# Nanobody variants against cobaltochelatase CobN

The starting design is a nanobody set against a segment of bacterial cobaltochelatase CobN. All structures and binding outcomes here come from computation, not experiment.

Target: MLKIVAIVWQSYYNMLLKASKDIKDFSVKVYSVRALENERQKLEDALKELDDADIVFFYRSNESVWEEIERKVKEGGIKGKIVCLGHDPSYWTLSNWSRTLGSL

Starting nanobody: DVQLVESGGGLVQAGGSLGLSCAASGTTFGFVIMGWYRQAPGKQREMVATSISDGITYYADSAKGRFTISRDNAKNTVYLQMNSLKPEDTAVYYCNYLLLTPNPVFERYWGQGTQVTVSS

The predicted pose of the binder on its target:
């Protein structure tokens, strides 16, 4: 089963979580970055989930916990495709996807 | 909105081949996962093939080695080449787009389906 793990800015969490519940043919896990900032065990669980995800989706914001998330990505253990979006285009460089569809 | 139209279905003898296509129209943003699904009468819809990106594909066990998903970005079209067809491949085949948009919404679009019938 294809596995998607998403870590997103709090403002988008509920919308993305609701949309993910209609996707039953994939394994979809959605994390709020604010929850991860506040709960160390949740952060560790989310980082572990990235290891075997087929798709990693980030909507990056400015919380300091993003630095730890990016460090995990840059360690090179993630096998899946990484799509990193956000309001600041400098965030998008974390992506290892060779193409972006549409405009931002 | 994205609209998906499948074509290429029909009647074929066992051991034969068919090529399906799915043309997408409308505005798309973000990262797109493309797939082919099928539904036989009285059964649940099942994944057949998924394209995550250029060269990265996933197949159901029943399709491995016989089916090939591909895409033409210039035409906004995804294809399913089906070889060595068996009567159990008889189903309505649907294409599917899953969009991960810049306003992080998972948007899923389905075509209306194309019938594939494999006779013995």
């Amino acid at each position: 089963m294809l596995k998607i793990v998403a870590i997103v800015w709090q403002s988008y969490y509920n919308m993305l979580l609701k949309a993910s519940k209609d996707i039953k043919d994939f394994s979809v896990k959605v994390y709020s970055v604010r929850a991860l900032e506040n709960e160390r065990q949740k952060l560790e669980d989310a980082l572990k989930e990235l290891d075997d995800a087929d798709i990693v989706f980030f909507y990056r914001s400015n919380e300091s916990v993003w630095e730890e998330i990016e460090r995990k990505v840059k360690e090179g253990g993630i096998k899946g495709k990484i799509v990193c979006l956000g309001h600041d285009p400098s965030y998008w460089t974390l992506s290892n996807w060779s193409r972006t569809l549409g405009s931002l | 909105d994205v609209q998906l139209v499948e074509s290429g279905g029909g009647l074929v003898q066992a051991g034969g081949s068919l090529g399906l296509s799915c043309a997408a129209s409308g505005t798309t943003f973000g990262f797109v996962i493309m797939g082919w699904y099928r539904q036989a009468p009285g059964k649940q819809r099942e994944m057949v093939a998924t394209s995550i990106s250029d060269g990265i594909t996933y197949y159901a066990d029943s399709a491995k080695g016989r089916f090939t998903i591909s895409r033409d970005n210039a035409k906004n079209t995804v294809y399913l080449q089906m070889n060595s067809l068996k009567p159990e491949d008889t189903a309505v085949y649907y294409c599917n787009y899953l969009l991960l948009t810049p306003n992080p919404v998972f948007e899923r679009y389905w075509g209306q389906g194309t019938q594939v019938t494999v006779s013995s």

Numbering is sequential along each chain, not by an antibody scheme. Residues belong to the binder unless labelled as the target's.

In CDR1 and CDR2, F31, I33 and I52 cover a hydrophobic patch around target F26, I55, V83 and W97. CDR3 lies along target Y12 to I23 and reaches target F57 and Y59. R108 and framework Y37 both hold target D25. Each variant is built on the best design so far, called the parent sequence.

## G30->A, F106->H, R108->K

G30 grazes target T100 and L101, F106 rests on target L16, S20 and I23, and R108 forms a salt bridge with target D25. The predicted result is a large regression from the parent sequence. No reliable pose emerges. Polar histidine may suit the hydrophobic helix face poorly, but the three changes cannot be separated.

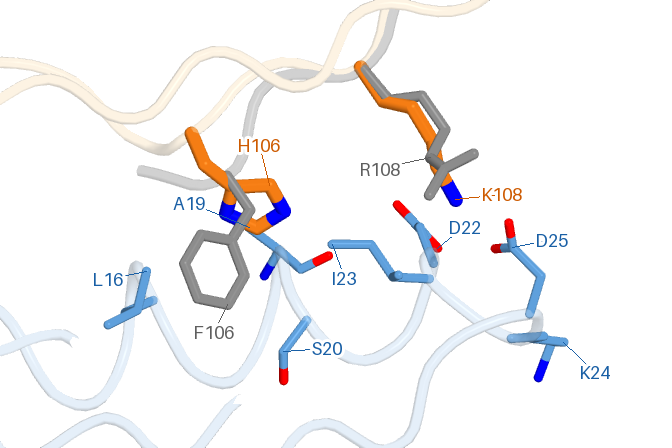
F106->H and R108->K, overlaid on the parent pose near target L16, I23 and D25, with old side chains gray, new ones orange and target residues blue. Throughout, dashed lines are the polar contacts of just the one model drawn; the text follows the consensus of the predictions, so the two can differ.

## T28->I

T28 in CDR1 only brushes target G102. The variant is predicted to bind about as strongly as the parent sequence, which stays. I28 finds no lasting contact, so its added hydrophobic surface probably goes unused.

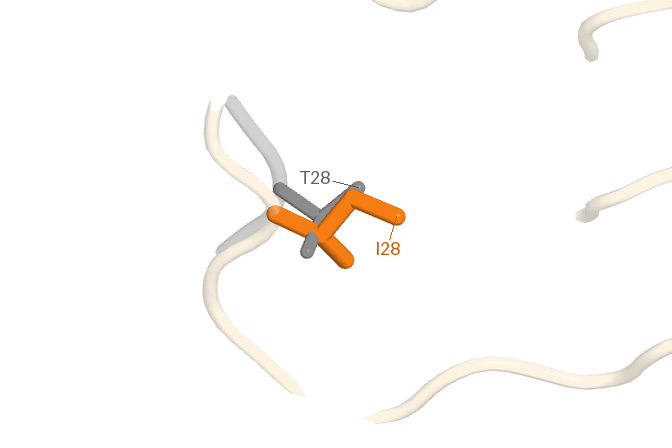
T28->I, with no target residue near enough to draw.

## V105->N

V105 in CDR3 leans on target M15. After the change, predicted affinity is much higher, and this variant becomes the parent sequence. N105 only skims target L16, A19 and F57, while F106 gains target A19 and F31 gains target K81. Asparagine may let the loop seat its neighbours better, since its own contacts do not explain the gain.

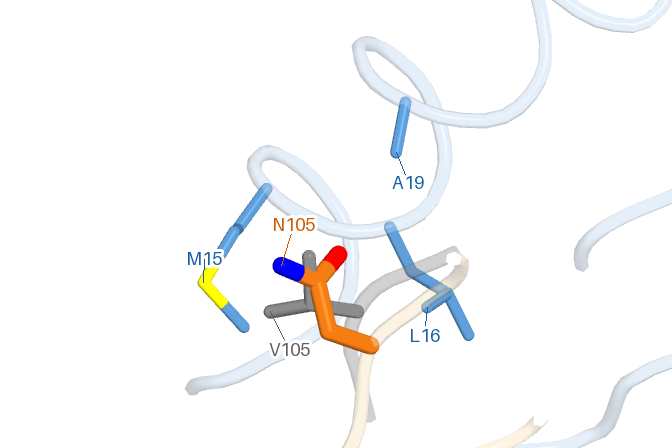
V105->N beside target M15, L16 and A19.

## D54->F, Y58->M, F106->I

Binder D54 has no regular partner, and Y58 touches target L2 and hydrogen-bonds to target D54. F106 now nestles among target L16, A19, S20, I23, V28 and F57. In the model, the variant falls far behind the parent sequence. F54 finds no partner, M58 loses the hydrogen bond, and I106 reaches only target I23. Isoleucine seems too small for this pocket, though the other changes may share the cost.

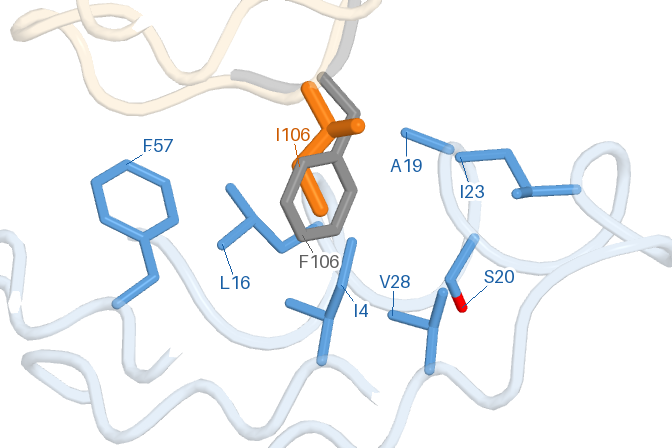
F106->I among target L16, A19, I23, V28 and F57.

## T28->I, I33->L, P102->E

T28 lightly touches target L104, I33 sits on target F26 and I55, and P102 grazes target Y59 and L85. Modelled binding roughly matches the parent sequence, which is retained. I28 is unengaged, E102 lies against target L85, and L33 keeps both of isoleucine's partners, suggesting that a similarly sized aliphatic residue fits there.

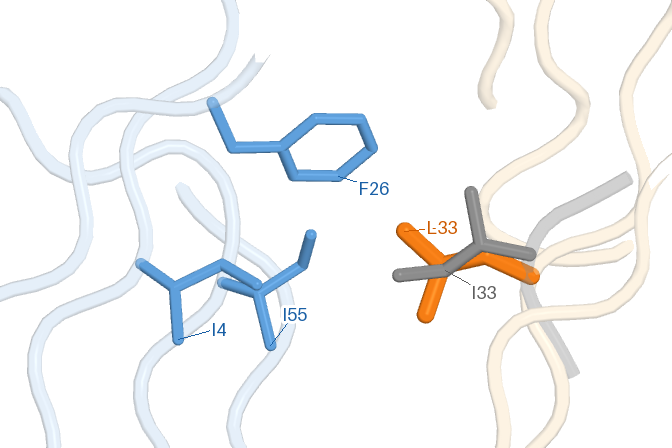
I33->L beside target I4, F26 and I55.

## T28->I in the N105 background

T28 has only its faint contact with target L104. After the change, expected affinity is about the same, and the parent sequence stands. I28 again makes no persistent contact, consistent with a peripheral position.

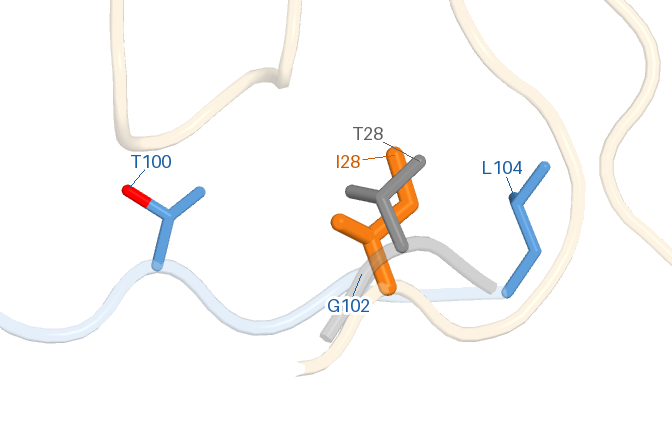
T28->I near target T100, G102 and L104.

## V32->T, L98->V, R108->Y

V32 has no stable partner in the parent sequence, L98 presses on target I23 and F26, and R108 pairs with target D25. The prediction is a steep decline, and the complex cannot be placed with confidence. Valine's shorter reach and the loss of a positive charge beside target D25 are both plausible causes.

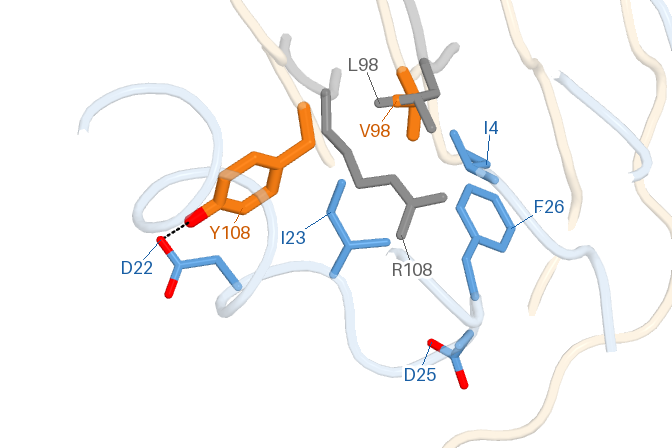
L98->V and R108->Y near target I23, D25 and F26.

## I33->W, T50->F, N103->I

I33 contacts target F26 and I55, T50 contacts target L2, and N103 skims target Y12 and Y59. The variant is predicted to bind far more weakly than the parent sequence. The pose shifts: W33 meets target I55 and W97, F50 covers target L2 and F26, and I103 remains marginal. F31 loses target I55 and K81. The two added aromatics may crowd the patch.

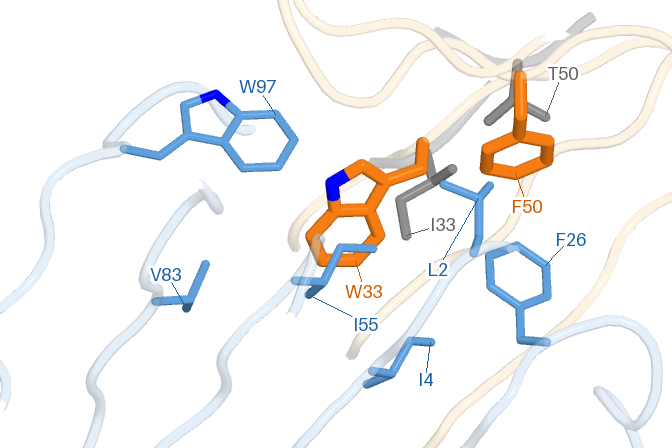
I33->W and T50->F around target L2, F26, I55 and W97.

## T28->I, F29->S, N103->P

T28 brushes target L104, F29 now lacks a consistent partner, and N103 just reaches target Y12 and Y59. After these changes, computed affinity is higher, and all three carry forward. P103 settles against target Y12, P102 against target L85 and P104 against target V8, while I28 and S29 stay unengaged. Proline may stiffen CDR3 in a useful shape, though its effect is not isolated.

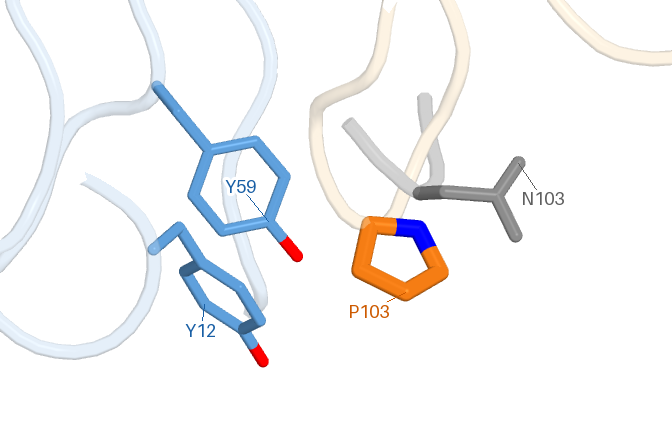
N103->P beside target Y12 and Y59.

## S53->D, G55->D, P102->E

In CDR2, S53 grazes target K81 and G55 has no steady contact. P102 rests on target L85. The variant is a predicted improvement and becomes the parent sequence. Both aspartates form salt bridges with target K81. D53 also lies against target W97 and hydrogen-bonds to the side chain and backbone of target S98, while E102 hydrogen-bonds to target Y59. Charge pairing with the lysine is a likely contributor. E102 brought no net gain in its earlier combination, so its share is uncertain.

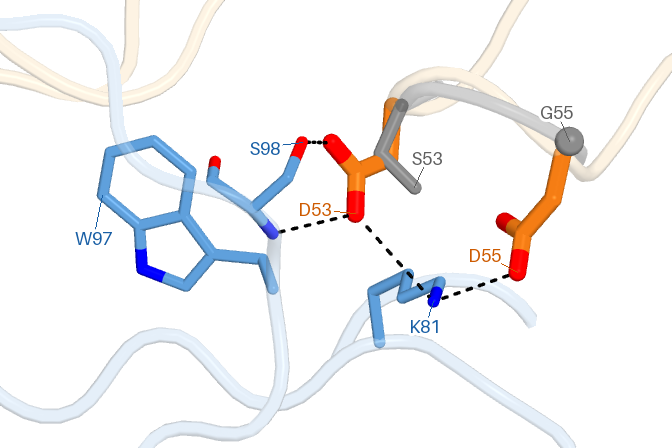
S53->D and G55->D near target K81, W97 and S98.

## F31->M, I33->Y, D53->Y

F31 sits among target I55, K81, V83 and W97, I33 covers target F26 and I55, and D53 binds target K81 and S98. Modelled binding is much weaker than for the parent sequence. The pose moves, M31 disengages, and Y33 trades target I55 for target L2. Y53 touches target K81, V83 and W97 but loses the salt bridge and hydrogen bonds. Its ring probably cannot make up for both those and the missing phenylalanine.

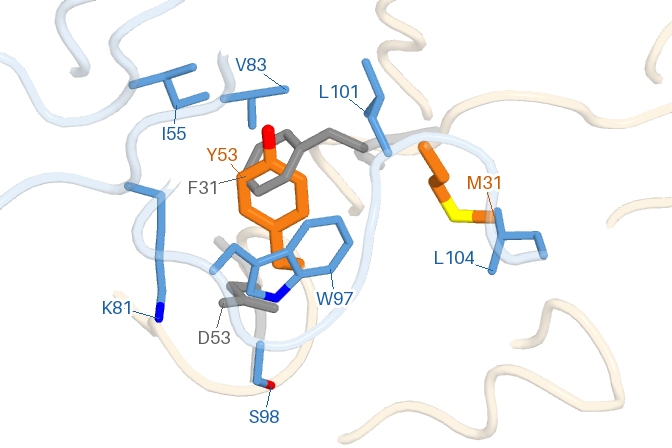
F31->M and D53->Y near target I55, K81, V83, W97 and S98.

## G26->M, T27->Y, P104->D

G26 has no regular contact, T27 brushes target S103, and P104 lies among target Y12, F57 and Y59. After these changes, predicted affinity is far lower. M26 stays free and Y27 reaches target G102 and S103, but D104 loses the aromatic cluster. A carboxylate is likely a poor substitute for proline's nonpolar ring here.

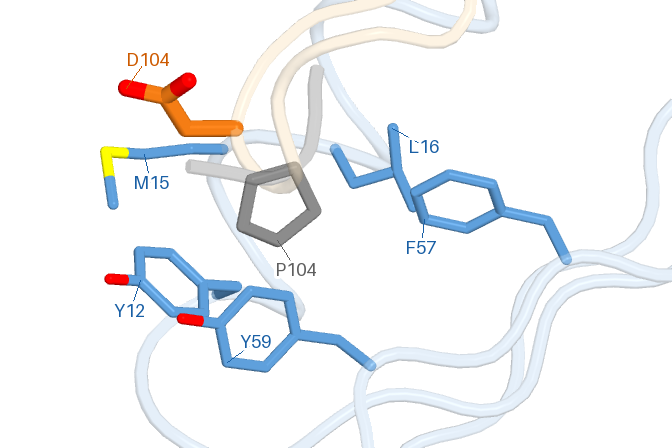
P104->D near target Y12, F57 and Y59.

## I56->L

I56 lies against target K81. The model shows essentially no change, so the parent sequence is kept. L56 makes the same contact, suggesting that either isomer can cover the lysine's hydrocarbon stem.

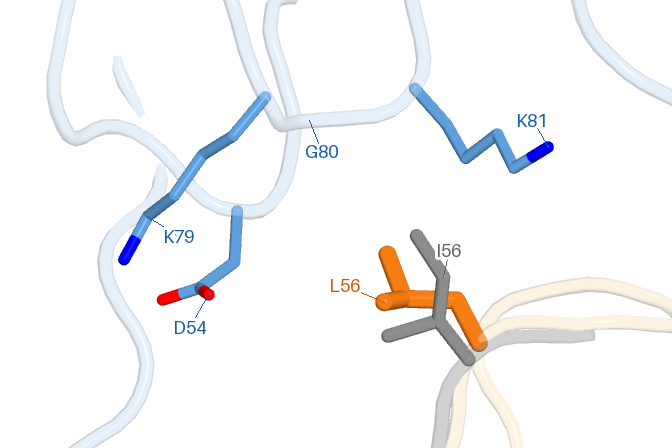
I56->L near target D54, K79 and K81.

## I28->W, F31->Y, I33->W

In the current parent sequence, I28 makes a backbone hydrogen bond with target S103, while F31 and I33 share target I55. The variant is expected to bind much less strongly. W28 meets target L101 and G102, Y31 leaves target I55 and K81 for target L85, S98 and R99, and W33 loses target F26. New hydrogen bonds from CDR1 do not compensate. Bulk at position 33 is again a suspect, though never tested alone.

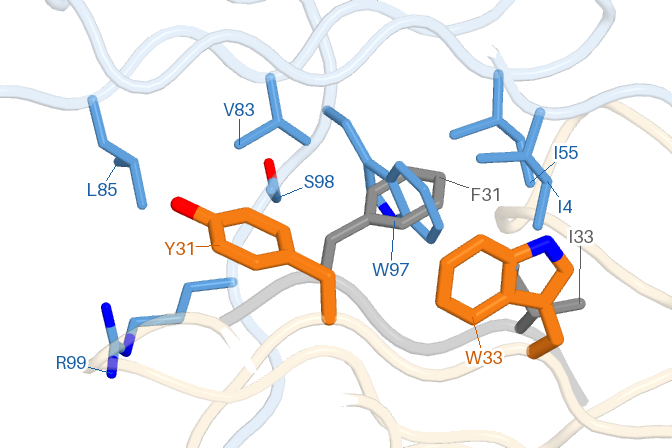
F31->Y and I33->W around target I55, V83, W97 and R99.

## L98->G

L98 bears on target I23 and F26. After this single change, computed affinity drops sharply. G98 makes no lasting contact, and M47 and T50 both lose target L2. Removing the side chain probably leaves a hydrophobic gap and loosens the neighbouring packing.

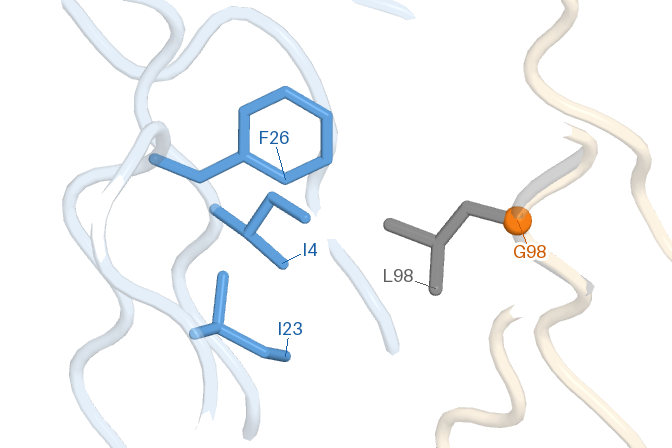
L98->G near target I4, I23 and F26.

## L98->Y, E102->N, R108->L

L98 covers target I23 and F26, E102 hydrogen-bonds to target Y59, and R108 pairs with target D25. The predicted outcome is a regression. Y98 keeps leucine's partners and adds a hydrogen bond to target D25, and N102 still bonds to target Y59. However, L108 disengages and Y37 loses its hydrogen bond to target D25. The lost salt bridge may matter, as may tyrosine's bulk.

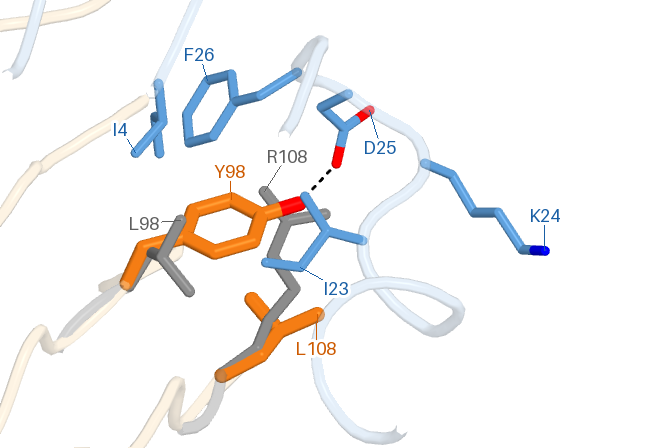
L98->Y and R108->L near target I23, D25 and F26.

## The resulting design

The best design overall carries T28->I, F29->S, S53->D, G55->D, P102->E, N103->P and V105->N. It has a confidently modelled interface and is predicted to bind far better than the starting design.

Final nanobody: DVQLVESGGGLVQAGGSLGLSCAASGTISGFVIMGWYRQAPGKQREMVATSIDDDITYYADSAKGRFTISRDNAKNTVYLQMNSLKPEDTAVYYCNYLLLTEPPNFERYWGQGTQVTVSS

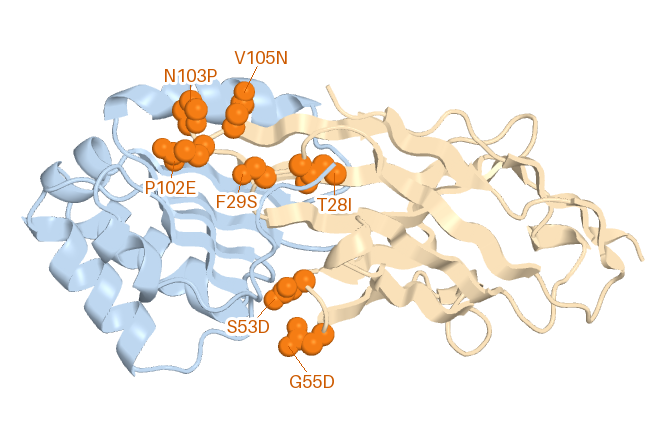
The final complex, with the target pale blue, the binder pale orange and side chains that differ from the start as orange spheres.

## What this target wants

The predictions favor a closely fitted hydrophobic core: phenylalanine at 31 against target I55, V83 and W97, isoleucine or leucine at 33 against target F26 and I55, leucine at 98 against target I23 and F26, and phenylalanine at 106 between target L16, I23 and F57. Prolines at 103 and 104 suit the aromatic patch around target Y12, and asparagine is strongly preferred to valine at 105.

Around that core, they favor aspartates at 53 and 55 for target K81, R108 and Y37 for target D25, and a hydrogen-bonding partner at 102 for target Y59. Positions 28 and 56 tolerate modest swaps.

The clearest thing to avoid is removing the side chain at 98. Large aromatics at 33, a smaller or polar residue at 106, a charge at 104 and replacement of R108 also accompany weaker predictions, although each is tested only alongside other changes.